# Single edits to a nanobody against a CesT family chaperone

A leucine at the end of a helix, with a short loop beside it and glutamates nearby, marked the binding site on the target, a CesT family type III secretion system chaperone from Arsenophonus nasoniae. The binder was a 116-residue nanobody, and both chains are numbered sequentially. All structures and changes in binding were predicted computationally, and none was confirmed by measurement.

Target sequence: MQELTLFHRCASELLQCLGFNSPAISIEEEIISLLIEQRFHLHLGYLDCESWFMLVDLGKSNHSDNVSLLEYALSQNQLNSKQWQPHIALNEAGHLTCWLKLYYRETNFSLLTESVETLINHAESLLNFPIHSNPL

Starting nanobody: QVQLVESGGGLVQPGGRLRLSCAASGFTFKPFLMQWYRQSPGTERELVAAIFVRLGNTDYGDSVKGRFTISRDNAKTTVYLEMNSLKPEDTATYYCSALSNGQDYWGRGTQVTVSS

The predicted pose of the binder on its target:
Amino acid sequence: MQELTLFHRCASELLQCLGFNSPAISIEEEIISLLIEQRFHLHLGYLDCESWFMLVDLGKSNHSDNVSLLEYALSQNQLNSKQWQPHIALNEAGHLTCWLKLYYRETNFSLLTESVETLINHAESLLNFPIHSNPL
Amino acid sequence: QVQLVESGGGLVQPGGRLRLSCAASGFTFKPFLMQWYRQSPGTERELVAAIFVRLGNTDYGDSVKGRFTISRDNAKTTVYLEMNSLKPEDTATYYCSALSNGQDYWGRGTQVTVSS
């Protein structure tokens, strides 16, 4: 069995649950990207033979005061009772990211659609985060 | 409290057209999924159309594919159902629903009657 077969099957199933009919996925693709509201990309990606991921990369912040933005971002990672909670983090390039690691053996796609909503909401709240640094 | 209000129902002849609207109240309401369901007396509620508002993609029940179109006006948090080539079988109460943060919201429904 090709290493990407499980990823393509799981990604295709999730895309169908999200209302994409018969998505064409090349057997070579390790990442599938959706453009959300013409503002950011949601990536579904292969990680290894057991796991895959959802990710939004928001890039480096251009805000004059990133401390308030980062404090807000960290507050979104609070412990809660929700299964499959996406995380907000900085990557090695200093980009704000929202991501969730997934395992192919976990197949509750209705709960995964709720995680997609949460991830999109996190991305939007970070992009819409008001500039509270006061140049006045 | 979020309220969904449907409008645009009425009596129409077979082959006719109708446009339903669903307006959401609440200045912070940002639904992820908005849907139209319908129900005739003595039947179960059936999915008519769905729009994943944040993704932009849509889905339709088999009986309405090619005849109905769901859309959204982002500026007003309103979804529409354009119904073309209406048949007597489309006679039902049409309900708007929304999913936001795991919570379901439902409108009160609007009647569509397709009859000569």
């Amino acid at each position: 069995m090709q290493e990407l077969t499980l990823f393509h099957r799981c990604a295709s199933e999730l895309l169908q649950c999200l209302g994409f009919n018969s998505p064409a996925i090349s057997i070579e693709e390790e990442i599938i990207s959706l453009l959300i509201e013409q503002r950011f990309h949601l990536h579904l990606g292969y990680l290894d033979c057991e796991s895959w991921f959802m990710l939004v990369d928001l890039g480096k912040s251009n805000h004059s005061d990133n401390v308030s933005l980062l404090e807000y971002a960290l507050s979104q990672n609070q412990l809660n009772s929700k299964q499959w909670q996406p995380h907000i983090a900085l990557n090695e390039a200093g980009h704000l990211t929202c991501w969730l690691k997934l395992y192919y053996r976990e197949t509750n796609f209705s709960l995964l659609t709720e995680s997609v909503e949460t991830l999109i909401n996190h991305a939007e709240s970070l992009l819409n985060f008001p500039i509270h640094s006061n140049p006045l | 409290q979020v309220q969904l209000v449907e409008s645009g129902g009425g009596l129409v002849q077979p082959g006719g057209r109708l446009r339903l609207s669903c307006a959401a109240s609440g200045f912070t309401f940002k639904p992820f999924l908005m849907q139209w369901y319908r129900q005739s007396p003595g039947t179960e509620r059936e999915l008519v159309a769905a729009i994943f508002v944040r993704l932009g993609n849509t889905d339709y029940g088999d009986s309405v594919k090619g005849r109905f179109t769901i859309s959204r006006d982002n500026a007003k948090t309103t979804v529409y159902l354009e119904m073309n080539s209406l048949k007597p079988e489309d006679t039902a109460t049409y309900y708007c629903s929304a999913l936001s943060n795991g919570q379901d919201y439902w409108g009160r429904g609007t009647q569509v009657t397709v009859s000569s």

In the starting model, binder residues F32, F52 and L55 gathered around that leucine, target L18, while binder N57 hydrogen-bonded to its backbone. Binder K30, R54 and N101 made polar contacts with a target helix carrying E117, N121 and E124. Each edit was made on the working design, the best one so far, and compared with it.

## R54L

R54L, in CDR2, was predicted to be harmful to binding. The arginine had formed salt bridges with target E37 and E124 and a hydrogen bond to N121, whereas the leucine design could not be placed with confidence. Leucine can neither pair with an acid nor donate a side-chain hydrogen bond, which probably explains the loss.

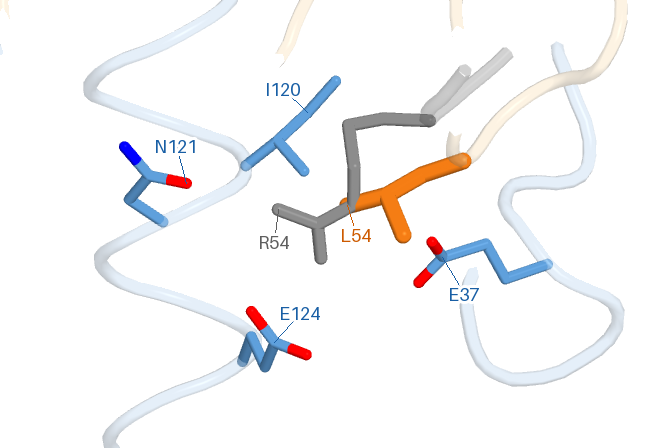
R54L overlaid on the earlier pose, with the old side chain gray, the new one orange, and target E37, I120, N121 and E124 blue. In every panel, a dashed line is a polar contact in that particular model; the discussion ignores those that don't recur across predictions.

## S100R

The design with S100R, in CDR3, was expected to bind worse than the working design. The serine had only grazed target E117, and the arginine design had no reliable pose. A nearby acid was apparently not enough to favor a long, positive side chain.

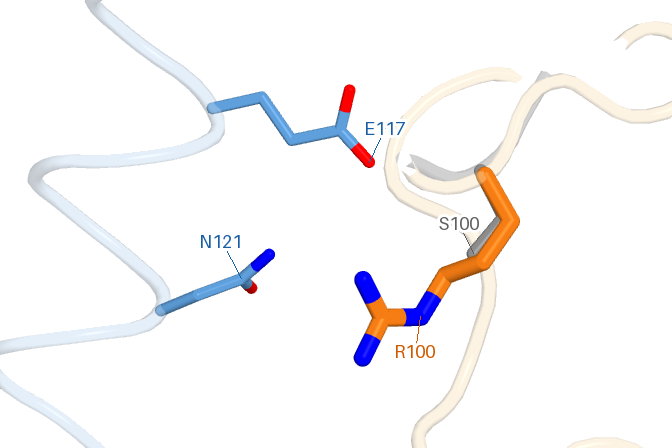
S100R overlaid on the earlier pose, near target E117 and N121.

## N101G

N101G, also in CDR3, left predicted affinity about level. Glycine kept the backbone hydrogen bond to target E117 but lost the asparagine's bond to N121, suggesting that this side chain had contributed little. The edit was not kept.

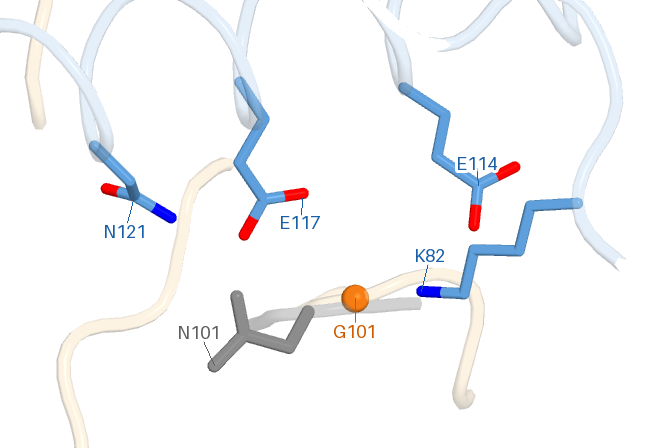
N101G with target K82, E114, E117 and N121.

## N101Q

The computed effect of N101Q was favorable. Glutamine retained the backbone bond to target E117, packed against that residue, and replaced the bond to N121 with hydrogen bonds to K82, E117 and T118. Binder S100 also gained a hydrogen bond to E117, although F32 lost contact with target V116. The extra methylene plausibly let the amide reach better partners. N101Q entered the working design.

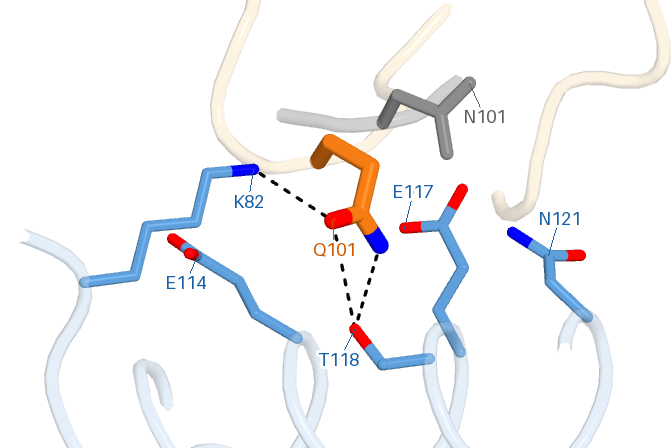
N101Q with target K82, E114, E117, T118 and N121.

## N57W

Following N57W, in CDR2, the target was predicted to be bound far less well. Asparagine had hydrogen-bonded to the backbone of target L18 and lain against G19 and F20. No dependable pose emerged with tryptophan, whose rings may be too large for such a close approach to the main chain.

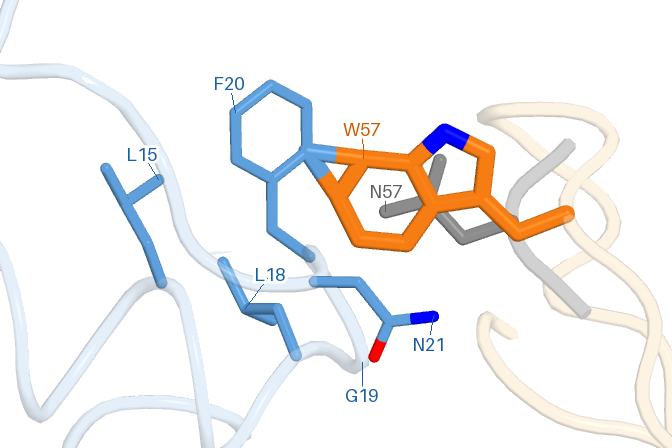
N57W with target L15, L18, G19, F20 and N21.

## N57R

With N57R, modelled binding appeared greatly diminished. The asparagine's contacts with target L18, G19 and F20 again gave way to an uncertain placement. Arginine can donate hydrogen bonds, so that ability alone seemed insufficient in a long, charged side chain.

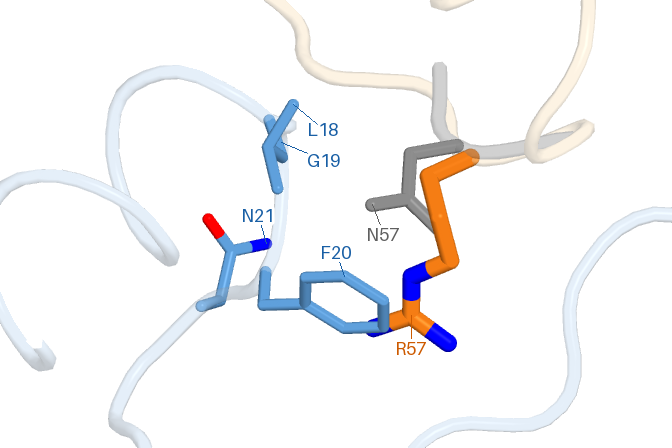
N57R with target L18, G19, F20 and N21.

## F52W

F52W, in CDR2, was predicted to benefit binding. Phenylalanine had rested on target L18 and G19. Tryptophan kept those contacts, extended them to C17 and hydrogen-bonded to the C17 backbone. Its broad indole, which also offers an NH group, probably suited the exposed end of the helix. The edit was carried forward alongside N101Q.

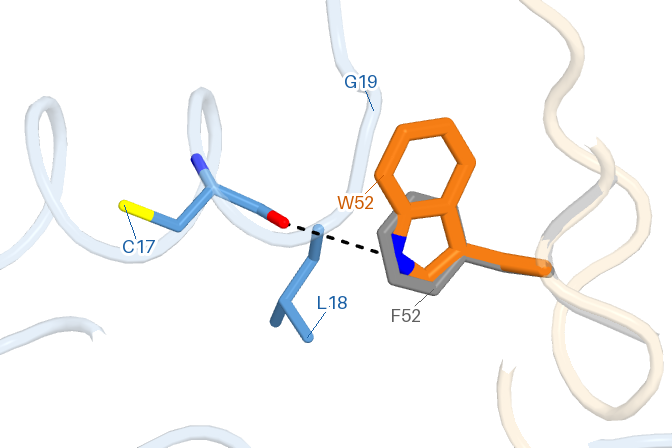
F52W with target C17, L18 and G19.

## N57F

The N57F design was expected to bind far worse than the working design, and its pose was unresolved. Phenylalanine has no side-chain donor to replace the asparagine's bond to the target L18 backbone. Like tryptophan and arginine, it may also have been too bulky to sit against G19 and F20.

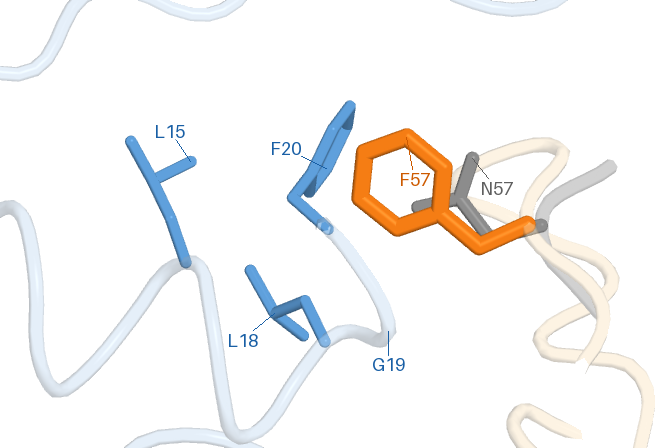
N57F overlaid on the earlier pose, near target L15, L18, G19 and F20.

## L55I

L55I, in CDR2, gave roughly unchanged predicted affinity. Isoleucine packed against target L18, as leucine had, and also reached F20, while binder framework residue K76 lost a salt bridge to target E37. Either aliphatic shape seemed to suit this nonpolar patch, and leucine was retained.

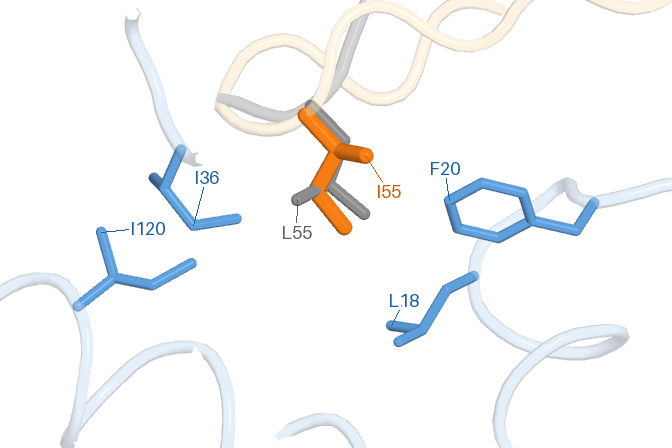
L55I with target L18, F20, I36 and I120.

## F32Y

The computed effect of F32Y, in CDR1, was strongly unfavorable. Phenylalanine had packed against target L18 and E117, but the tyrosine design lacked a trustworthy pose. The added hydroxyl may have crowded a snug site or been buried without a partner.

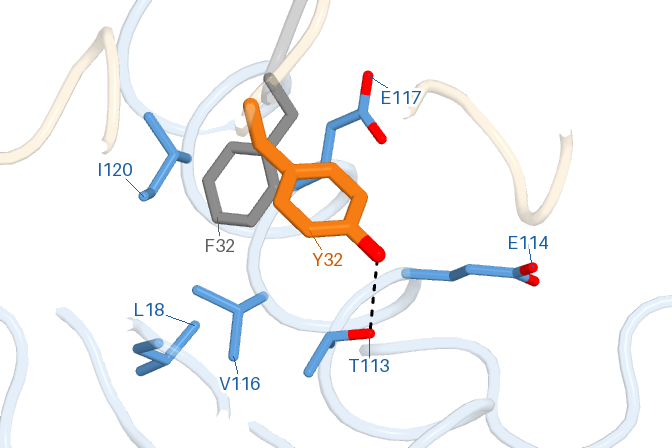
F32Y with target L18, T113, E114, V116, E117 and I120.

## G102K

After G102K, in CDR3, the target was predicted to be held much more weakly. Glycine had scarcely met target E114; lysine packed against it without forming a salt bridge, and the nanobody shifted. Binder F29 gained contact with target N121, but W52 lost its hydrogen bond to C17, S100 its bond to E117, and K76 its packing against E37. Making room for lysine apparently disturbed contacts across the interface.

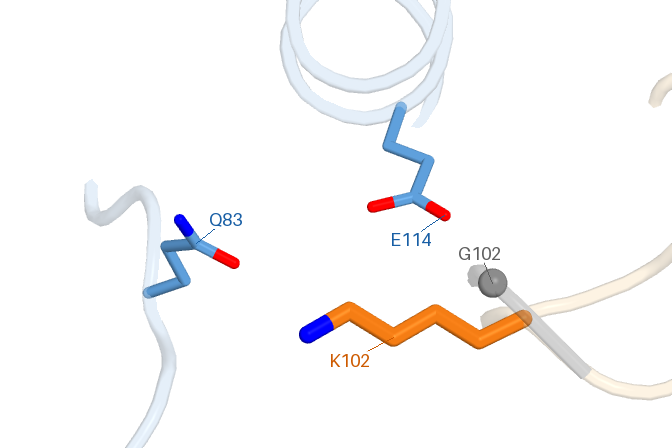
G102K with target Q83 and E114.

## W52I

With W52I, modelled binding appeared sharply reduced. Tryptophan had covered target C17, L18 and G19 and bonded to the C17 backbone, while isoleucine yielded no convincing pose. A branched hydrophobic side chain was probably a poor substitute for a flat ring.

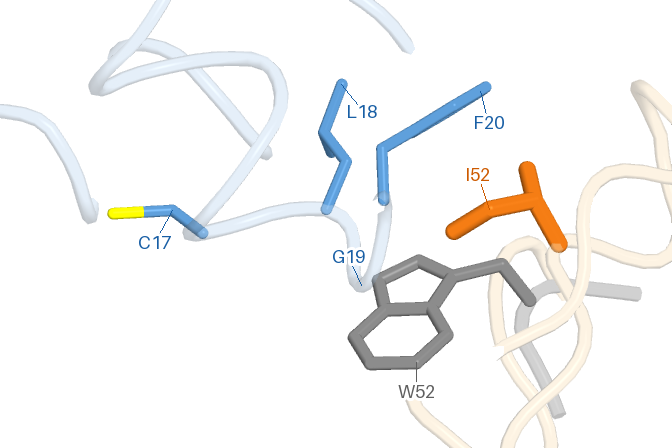
W52I with target C17, L18, G19 and F20.

## W52A

W52A was predicted to be very harmful to binding, and this design too could not be positioned reliably. A methyl group would leave uncovered most of the target surface from C17 to G19 on which tryptophan had lain, consistent with a need for an aromatic face.

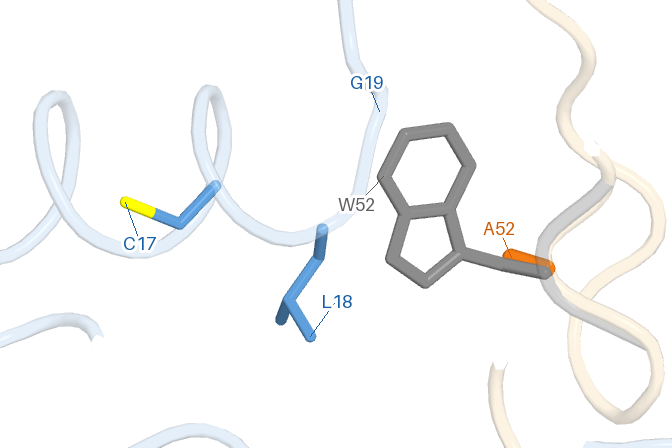
W52A overlaid on the earlier pose, near target C17, L18 and G19.

## L55R

The L55R design was expected to bind far worse than the working design. Leucine had packed against target L18, whereas arginine left the binding pose in doubt. Since isoleucine had been tolerated, the likely problem was placing a long, charged group on a hydrophobic patch.

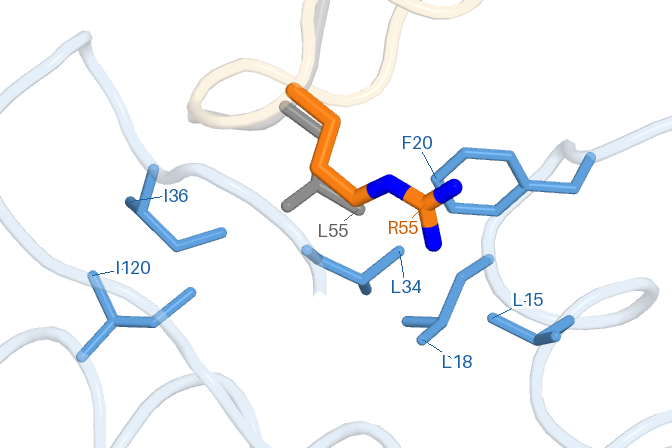
L55R overlaid on the earlier pose, near target L15, L18, F20, L34, I36 and I120.

## S100R with W52 and Q101

S100R, now made on the design carrying F52W/N101Q, lowered predicted affinity. Serine had hydrogen-bonded to target E117, which arginine only brushed. Binder F29 gained contact with target N121, but K30 lost its salt bridge to E124, and K76 lost both its salt bridge and its packing with E37. As before, arginine seemed to fit poorly despite its complementary charge.

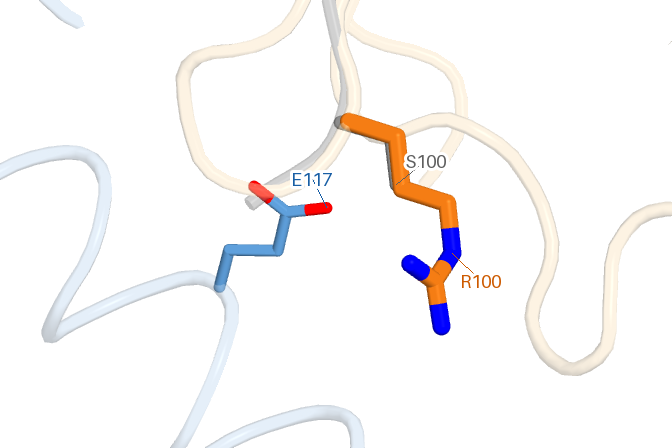
S100R with target E117.

## N57T

The computed effect of N57T was favorable. Threonine preserved the asparagine's hydrogen bond to the target L18 backbone and its packing against G19 and F20, and binder R54 gained packing against target E37. A compact hydroxyl-bearing side chain may fit where the bulky ones had not, although such similar contacts do not fully explain the gain. N57T joined the working design.

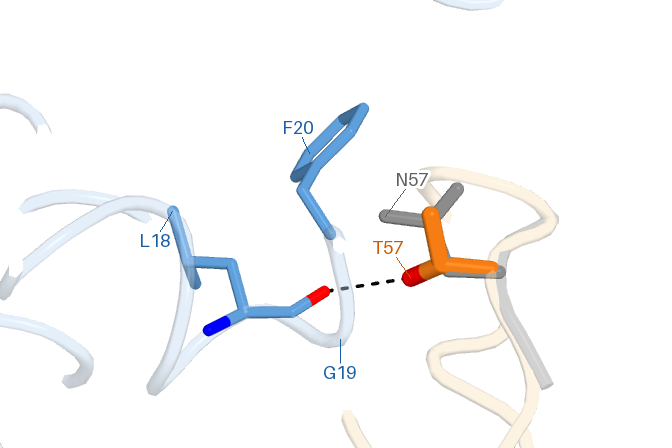
N57T with target L18, G19 and F20.

## W52F

Following the reversion W52F, the target was predicted to be bound less well. Both rings packed against target C17, L18 and G19, and tryptophan's bond to the C17 backbone was already absent from the working design's model. The contacts therefore did not explain the difference, though the indole's larger surface may have mattered. Tryptophan was retained.

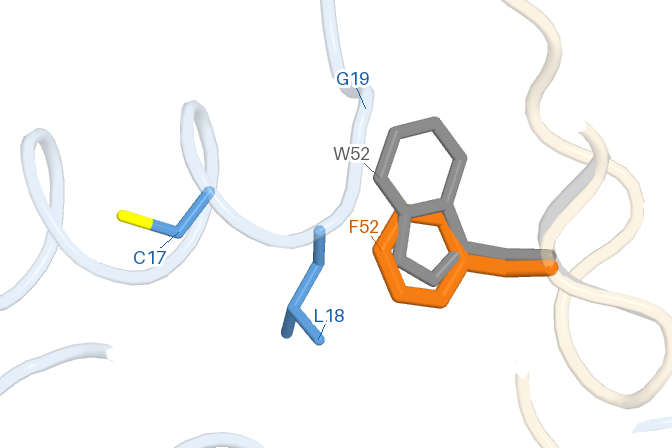
W52F with target C17, L18 and G19.

## The final design

The best design carried F52W/N57T/N101Q. It was predicted to bind far better than the starting nanobody, with a confidently modelled interface. In that model Q101 retained only its backbone bond to target E117, so the side-chain bonds seen earlier remained uncertain.

Final sequence: QVQLVESGGGLVQPGGRLRLSCAASGFTFKPFLMQWYRQSPGTERELVAAIWVRLGTTDYGDSVKGRFTISRDNAKTTVYLEMNSLKPEDTATYYCSALSQGQDYWGRGTQVTVSS

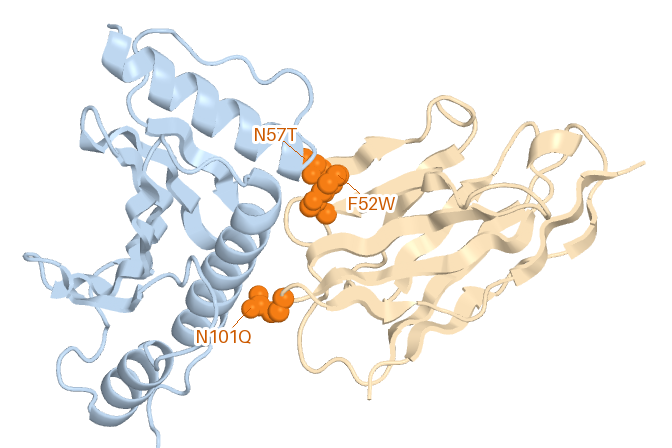
The final complex, with the target pale blue, the binder pale orange and the side chains that differ from the start as orange spheres.

## What the target wants from a binder

Around target L18, the predictions favored close packing by well-matched side chains. Binder position 52 called for an aromatic ring across target C17, L18 and G19, preferably tryptophan. Position 32 favored phenylalanine over tyrosine, and position 55 accepted leucine or isoleucine. Position 57 needed a short polar residue able to bond to the L18 backbone, with threonine ahead of asparagine.

At the acidic part of the site, the predictions favored arginine at binder position 54, pairing with target E37 and E124. Binder K30 and K76 also formed salt bridges there but were never edited. Near target E114 and E117, the preferred CDR3 residues were uncharged: serine at 100, glutamine at 101 and glycine at 102.

The edits to avoid, according to the predictions, were bulky side chains at 57, nonaromatic ones at 52, tyrosine at 32, leucine at 54, and long positive ones at 55, 100 or 102. Although the site was rich in glutamates, none of the added positive charges improved modelled binding.